# A nanobody against Steinernema major sperm protein

The starting design is a nanobody that sits across a patch of strands, loops and a short helix on major sperm protein from Steinernema. All structures and outcomes here are computed from predicted complexes, not measured.

Target: MTISLTAEPTQLDIQASGGSYEVLLTNTGSERLTFKVKCNNNAFYTFKPVFGIIGVGQQKKVEVTRLYGGVSTDKMAIHYLPAPIGVYDPAEPFKQAKTFGAMPSIVDVNITAGENAIKSPDVANQNSYVPTMYDKPV

Starting nanobody: QVQLVESGGGLVQPGRSLRLSCAASGYDVELYGSAWYRQAPGKQRELVASIFGDDSTYYADSVKGRFTISRDNGKNTVYLQMNSLKPEDTAVYYCNVGGRTYWGQGTQVTVSS

A model of the two together, with the target as the first chain:
Amino acid sequence: MTISLTAEPTQLDIQASGGSYEVLLTNTGSERLTFKVKCNNNAFYTFKPVFGIIGVGQQKKVEVTRLYGGVSTDKMAIHYLPAPIGVYDPAEPFKQAKTFGAMPSIVDVNITAGENAIKSPDVANQNSYVPTMYDKPV
Amino acid sequence: QVQLVESGGGLVQPGRSLRLSCAASGYDVELYGSAWYRQAPGKQRELVASIFGDDSTYYADSVKGRFTISRDNGKNTVYLQMNSLKPEDTAVYYCNVGGRTYWGQGTQVTVSS
């Protein structure tokens, strides 16, 4: 049994004043996966989606929204488990795992929320217009 | 860089108690949950107890009622209280955090008359 999930980036440098950011999850293993997003500072973040299913070789974007707050260093943890064929509720494998004491696997994303974040994650597009470079690259 | 420091193992007589500790650094035991495993000579490593982020717990049938897993989030430490120890509990006990990602080096528990 081989399960593997990667996140890109593994470090978010964001503005404490707020913003929207993305983390790309990739199922790099040989099994269909379910995932759940957790955070050690839920007062300042929302995640979309919080639960999901990712097929072998597929990717999912998780939107990370920071609410206005003070500077902080935080951690977003993506818990994941196999999702057998026929499972449609992403939460169900987590419930089943608890009945057997099985801990989910985890991939981390560190978050540093500062007041003067120097760079948007978007460096792909420098328009001659003002509209700016928040066009998201891939 | 997760570091796990296990302590509390030793040699004890049957019926006695031991308390194992696993101090974690670089890892938030509340966010990830934790577990204890054990491996006796000539046997496969087996799950003993788990504590999840929401404080729910799991115990293997062989230890229910005798062992208690707990944690202190302020000290970032996970405990295993082992009461009414039996010779069958003799094993190396391993702290596990982050699912199966981070392991301690193990601490020996020997229960012998």

Numbering is sequential along each chain, with no antibody scheme. In CDR1, Leu31 and Tyr32 rest on the target's strands. In CDR2, Ser50, Phe52, Asp54 and Tyr58 meet the target's helix and following loop, from Lys98 to Met103. CDR3 adds a backbone hydrogen bond from Gly99 to target Pro104. Each design edits the baseline, the best so far.

## CDR2 and the target's lysines

Gly53→Asp with Asp55→Gly is predicted to be very helpful. Gly53 only grazes target Lys38, whereas Asp53 forms salt bridges with target Lys36 and Lys38 and packs against His79. Position 55 has no steady contact either way, so the likely cause is the acid placed beside neighboring positive charges. Both edits enter the baseline.

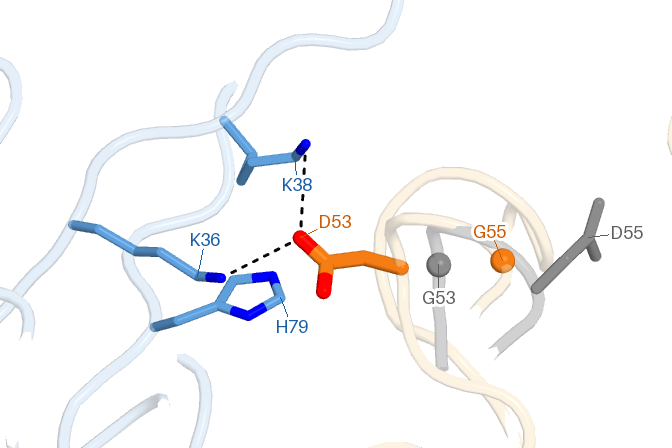
Gly53→Asp and Asp55→Gly near target Lys36, Lys38 and His79, with old side chains gray, new ones orange and target residues blue. In every panel, a dashed line is a polar contact in that particular model; only those that persist from model to model count as bonds in the text.

## The hydrophobic contacts of CDR1 and CDR2

With Leu31→Asp, Tyr58→Glu and Gly99→Val, predicted affinity falls sharply, and the model cannot place the nanobody confidently. Leu31 normally nestles among target Lys38, Cys39, Asn40, Lys75 and Ala77, while Tyr58 covers target Thr99 to Gly101. Acids probably suit this packing poorly, though valine could also crowd the target at Pro104.

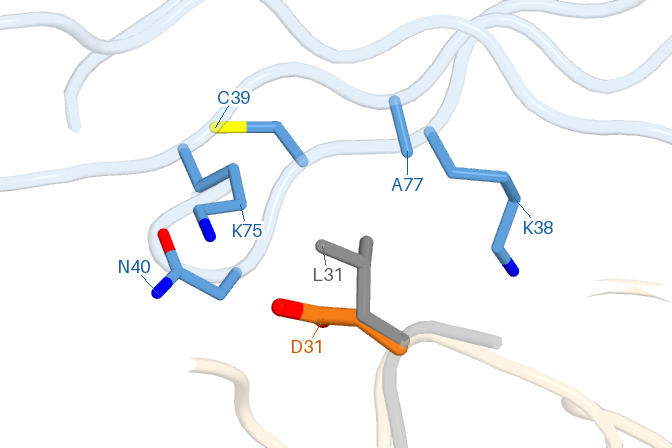
Leu31→Asp, overlaid on the baseline pose, with target Lys38, Cys39, Asn40, Lys75 and Ala77.

Ala35→Val, Phe52→Ser and Asp54→Ala together score far below the baseline, leaving no reliable pose. Ala35 only brushes target Met103. The more obvious losses are the Phe52 ring, which lies against target Lys98, Gly101 and Met103, and the Asp54 charge that pairs with that lysine.

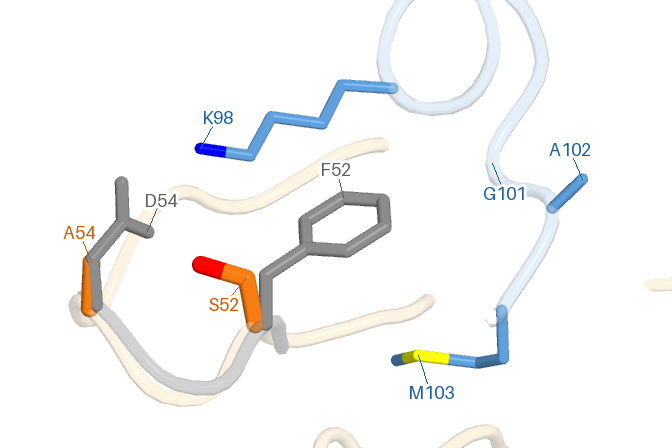
Phe52→Ser and Asp54→Ala, overlaid on the baseline pose, with target Lys98, Gly101, Ala102 and Met103.

The next design combines Leu31→Asp with Tyr58→Ile and comes out far behind in the prediction. Its placement is uncertain too. Leaving Gly99 alone and keeping position 58 hydrophobic is not enough, which casts suspicion on Asp31, although isoleucine also lacks tyrosine's flat ring.

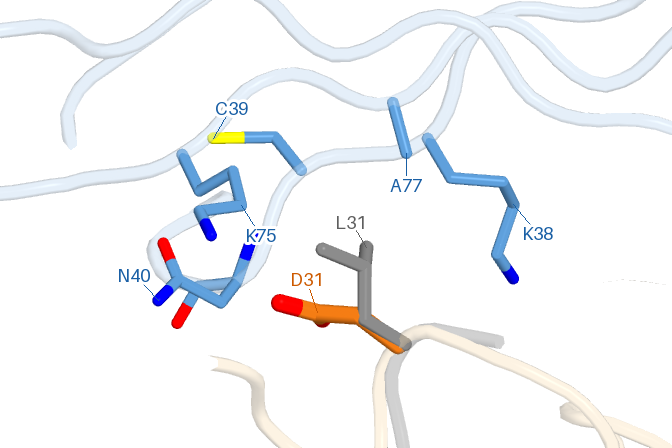
Leu31→Asp, overlaid on the baseline pose, among target Lys38, Cys39, Asn40, Lys75 and Ala77.

## CDR3 and the surroundings of target Met103

Changing Arg100→Glu and Thr101→Gln in CDR3 is predicted to stabilize the complex. Neither old residue holds a steady contact, nor does Glu100. The longer Gln101, however, hydrogen-bonds to the backbone of target Ile106, and Gly99 regains its backbone bond to target Pro104. Glutamine's reach plausibly helps secure the loop. Both edits are kept.

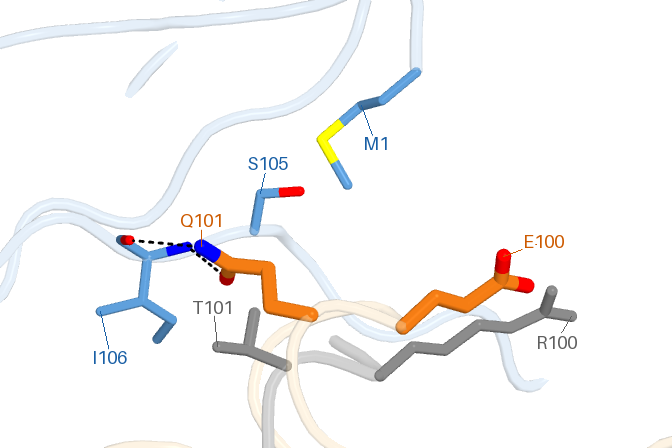
Thr101→Gln and Arg100→Glu with target Met1, Ser105 and Ile106.

Ser34→Ala plus Glu100→Leu is predicted to be harmless, scoring about level with the baseline, which stays. Alanine skims target Met103 just as serine does, and position 100 still makes no steady contact.

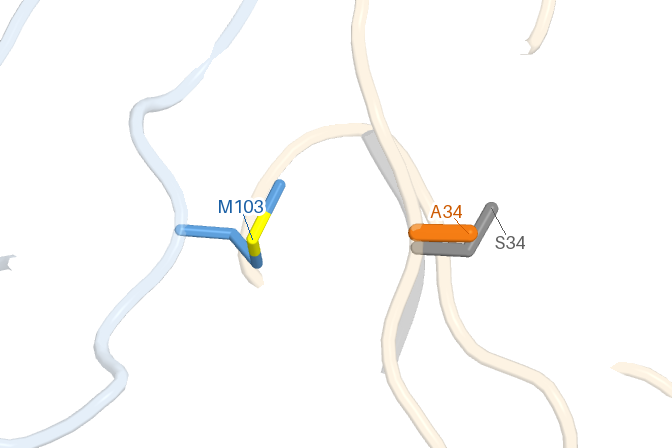
Ser34→Ala beside target Met103.

Predicted affinity drops steeply with Ala35→Pro and Phe52→Gly, and no convincing pose emerges. Glycine removes the aromatic surface that covers target Gly101 and Met103. Proline may also distort the nanobody's own strand, so either edit could be responsible.

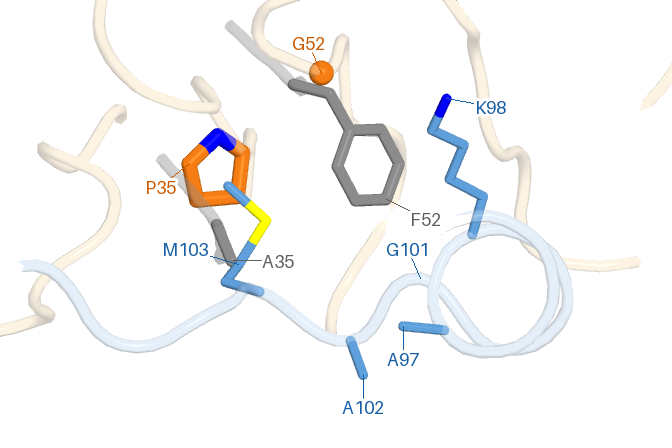
Phe52→Gly and Ala35→Pro with target Ala97, Lys98, Gly101, Ala102 and Met103.

## CDR1 on the strands, CDR2 on the helix

A design with Asp28→Glu, Tyr32→Trp and Asp54→Glu scores above the baseline. Asp28 hardly reaches target Asn40, but the longer Glu28 hydrogen-bonds to it and packs against target Lys75. Trp32 keeps tyrosine's contacts with target Ile106 and Asp108, hydrogen bond included, while losing Ala77. Glu54 preserves the salt bridge to target Lys98. Glu28 shows the clearest new contacts, but its share cannot be separated. All three edits carry forward.

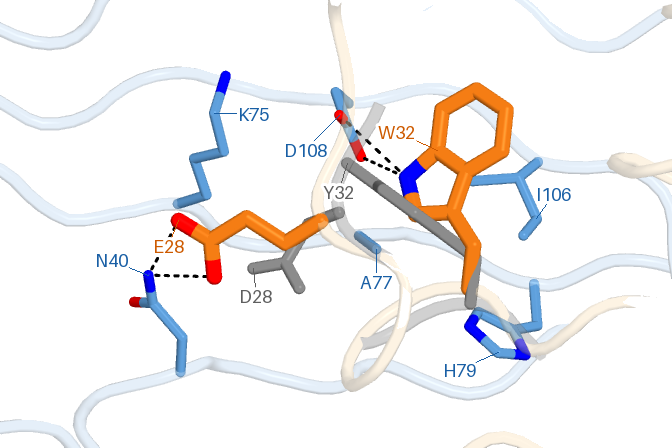
Tyr32→Trp and Asp28→Glu with target Asn40, Lys75, Ala77, His79, Ile106 and Asp108.

Pairing Ser50→His with Glu54→Gln is predicted to be very harmful, and the nanobody's position becomes uncertain. Ser50 hydrogen-bonds to the backbone of target Gly101, a close approach that may not admit a ring. Glutamine keeps glutamate's shape but lacks the charge for a salt bridge with target Lys98.

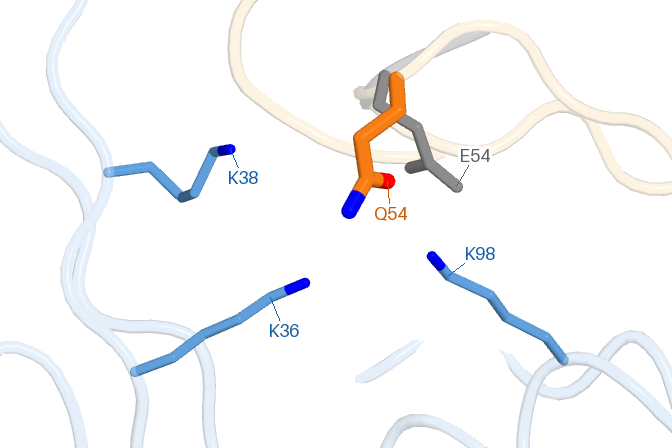
Glu54→Gln, overlaid on the baseline pose, with target Lys36, Lys38 and Lys98.

Leu31→Gly and Ala35→Gly leave the design far behind in the prediction, without a dependable pose. Glycine could still offer Leu31's backbone hydrogen bond to target His79, but has no side chain to pack against target Cys39 and Ala77. Added flexibility may contribute as well.

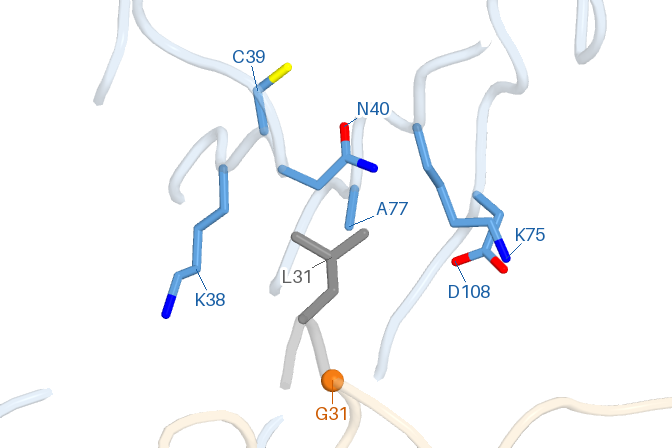
Leu31→Gly with target Lys38, Cys39, Asn40, Lys75, Ala77 and Asp108.

With Tyr27→Lys and Glu28→Ser, predicted affinity falls. Lys27 gains a salt bridge to target Asp108, which tyrosine only grazes, but the short Ser28 loses hold of target Asn40 and Lys75. The new charge pair apparently does not repay what is given up.

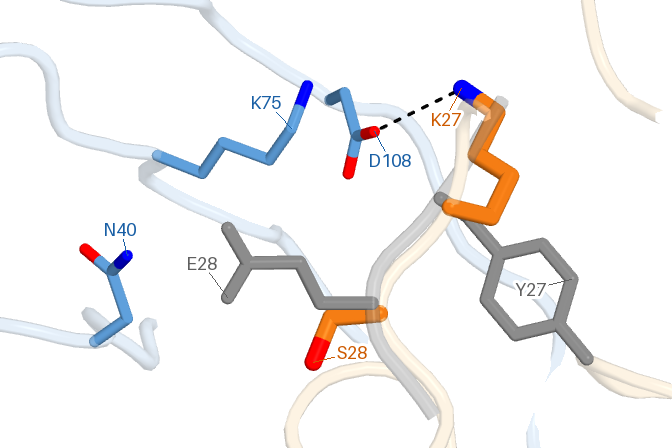
Glu28→Ser and Tyr27→Lys near target Asn40, Lys75 and Asp108.

## Close contacts across all three loops

Leu31→Asp, this time with Gly98→Lys, is predicted to destabilize the complex severely, and no trustworthy pose results. Despite the target's nearby lysines, aspartate again looks a poor substitute for leucine's packing. The nanobody's Gly98 lightly touches target Pro104 to Ile106, where a long side chain may not fit.

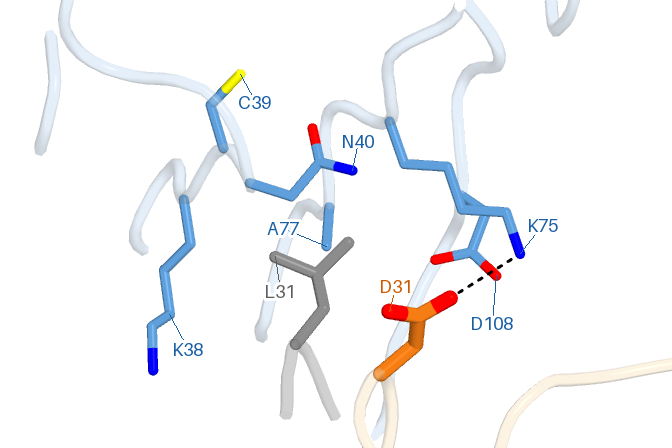
Leu31→Asp with target Lys38, Cys39, Asn40, Lys75, Ala77 and Asp108.

The combination of Ser34→Val and Tyr58→Gln scores far below the baseline. Val34 still just skims target Met103, but Gln58 keeps only target Gly101, losing Thr99 and Phe100. Elsewhere, Asp53 loses its salt bridge to target Lys36 and Leu31 picks up target Asn40. This suggests a small shift in pose, perhaps because the tyrosine ring no longer braces the helix.

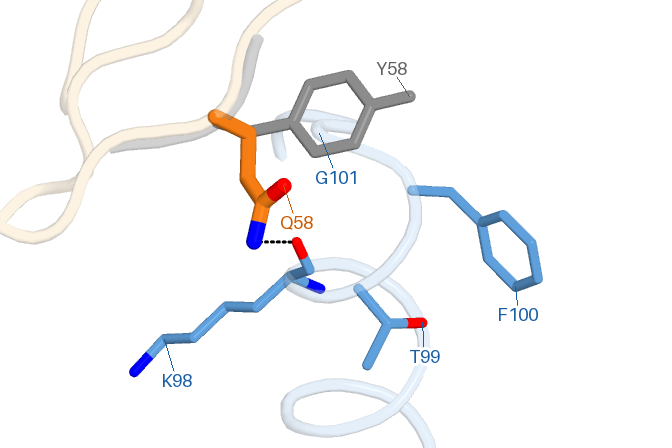
Tyr58→Gln with target Lys98, Thr99, Phe100 and Gly101.

Trp32→Tyr and Gln101→Thr, which restore two starting residues, come out behind in the prediction. Tyr32 keeps tryptophan's contacts and recovers target Ala77. Thr101 loses both the packing against target Ser105 and the hydrogen bond to Ile106, making it the likelier cause.

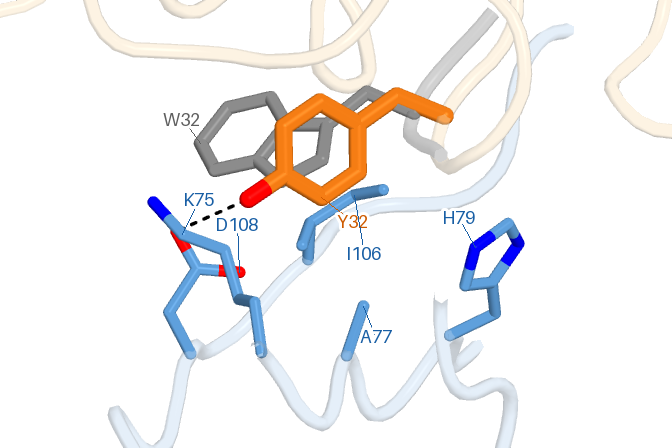
Trp32→Tyr with target Lys75, Ala77, His79, Ile106 and Asp108.

When Ser50→His is paired with Asp53→Thr, predicted affinity plunges and the model finds no convincing placement. Neutral threonine cannot replace the salt bridges to target Lys36 and Lys38, and histidine may again crowd target Gly101.

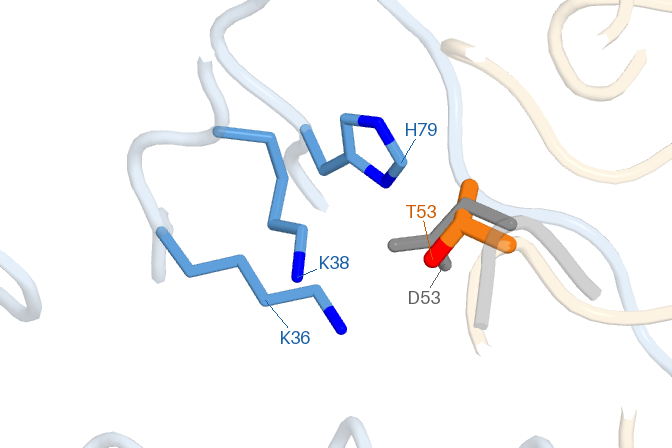
Asp53→Thr, overlaid on the baseline pose, with target Lys36, Lys38 and His79.

Glu54→Trp with Gly98→Tyr is predicted to be strongly harmful, also leaving the pose unresolved. Tryptophan gives up the charge facing target Lys98, while tyrosine puts a large ring where glycine just brushes target Pro104 to Ile106.

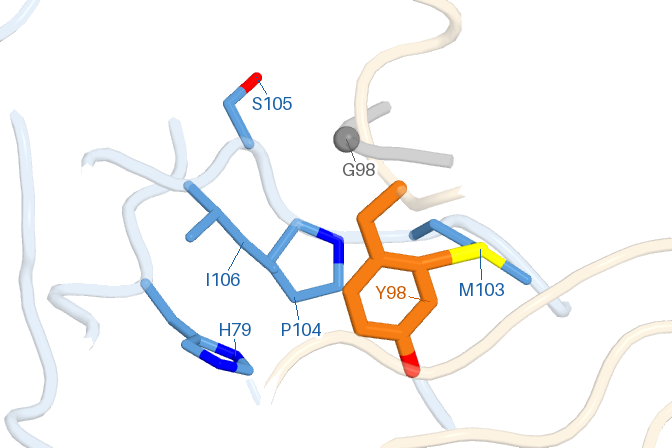
Gly98→Tyr, overlaid on the baseline pose, with target His79, Met103, Pro104, Ser105 and Ile106.

## What this target wants

The best design carries Asp28→Glu, Tyr32→Trp, Gly53→Asp, Asp54→Glu, Asp55→Gly, Arg100→Glu and Thr101→Gln. It scores far above the start, with a confidently predicted interface.

Final nanobody: QVQLVESGGGLVQPGRSLRLSCAASGYEVELWGSAWYRQAPGKQRELVASIFDEGSTYYADSVKGRFTISRDNGKNTVYLQMNSLKPEDTAVYYCNVGGEQYWGQGTQVTVSS

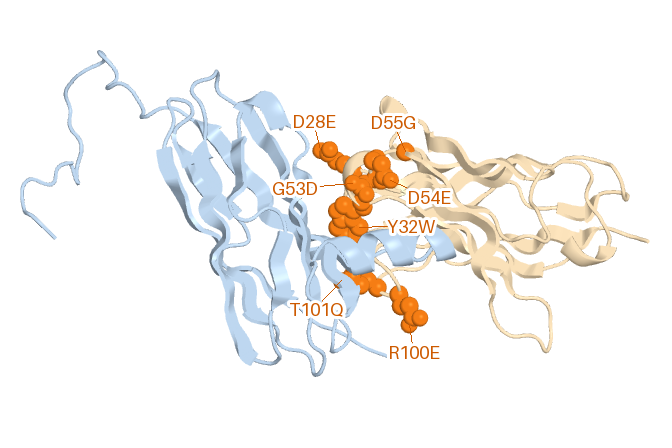
The final complex, with the target pale blue, the nanobody pale orange and side chains that differ from the start as orange spheres.

Every design changes several residues, so lessons about single positions are inferences. The predictions favor acids in CDR2: Asp53 for target Lys36 and Lys38, and Asp or Glu at 54 for target Lys98. They also favor polar side chains with reach at the edges, Glu28 for target Asn40 and Gln101 for the backbone of target Ile106.

For packing, they favor Leu31 against target Cys39 and Ala77, an aromatic hydrogen-bond donor at 32 for target Ile106 and Asp108, and the rings of Phe52 and Tyr58 over the helix and loop. Small residues appear to suit the nanobody's positions 50, 98 and 99, close to the target's backbone, while its position 100 seems tolerant.

The predictions argue against making Leu31 charged or tiny, removing the rings at 52 and 58, neutralizing 53 or 54, and adding bulk where the nanobody runs close to the target's backbone.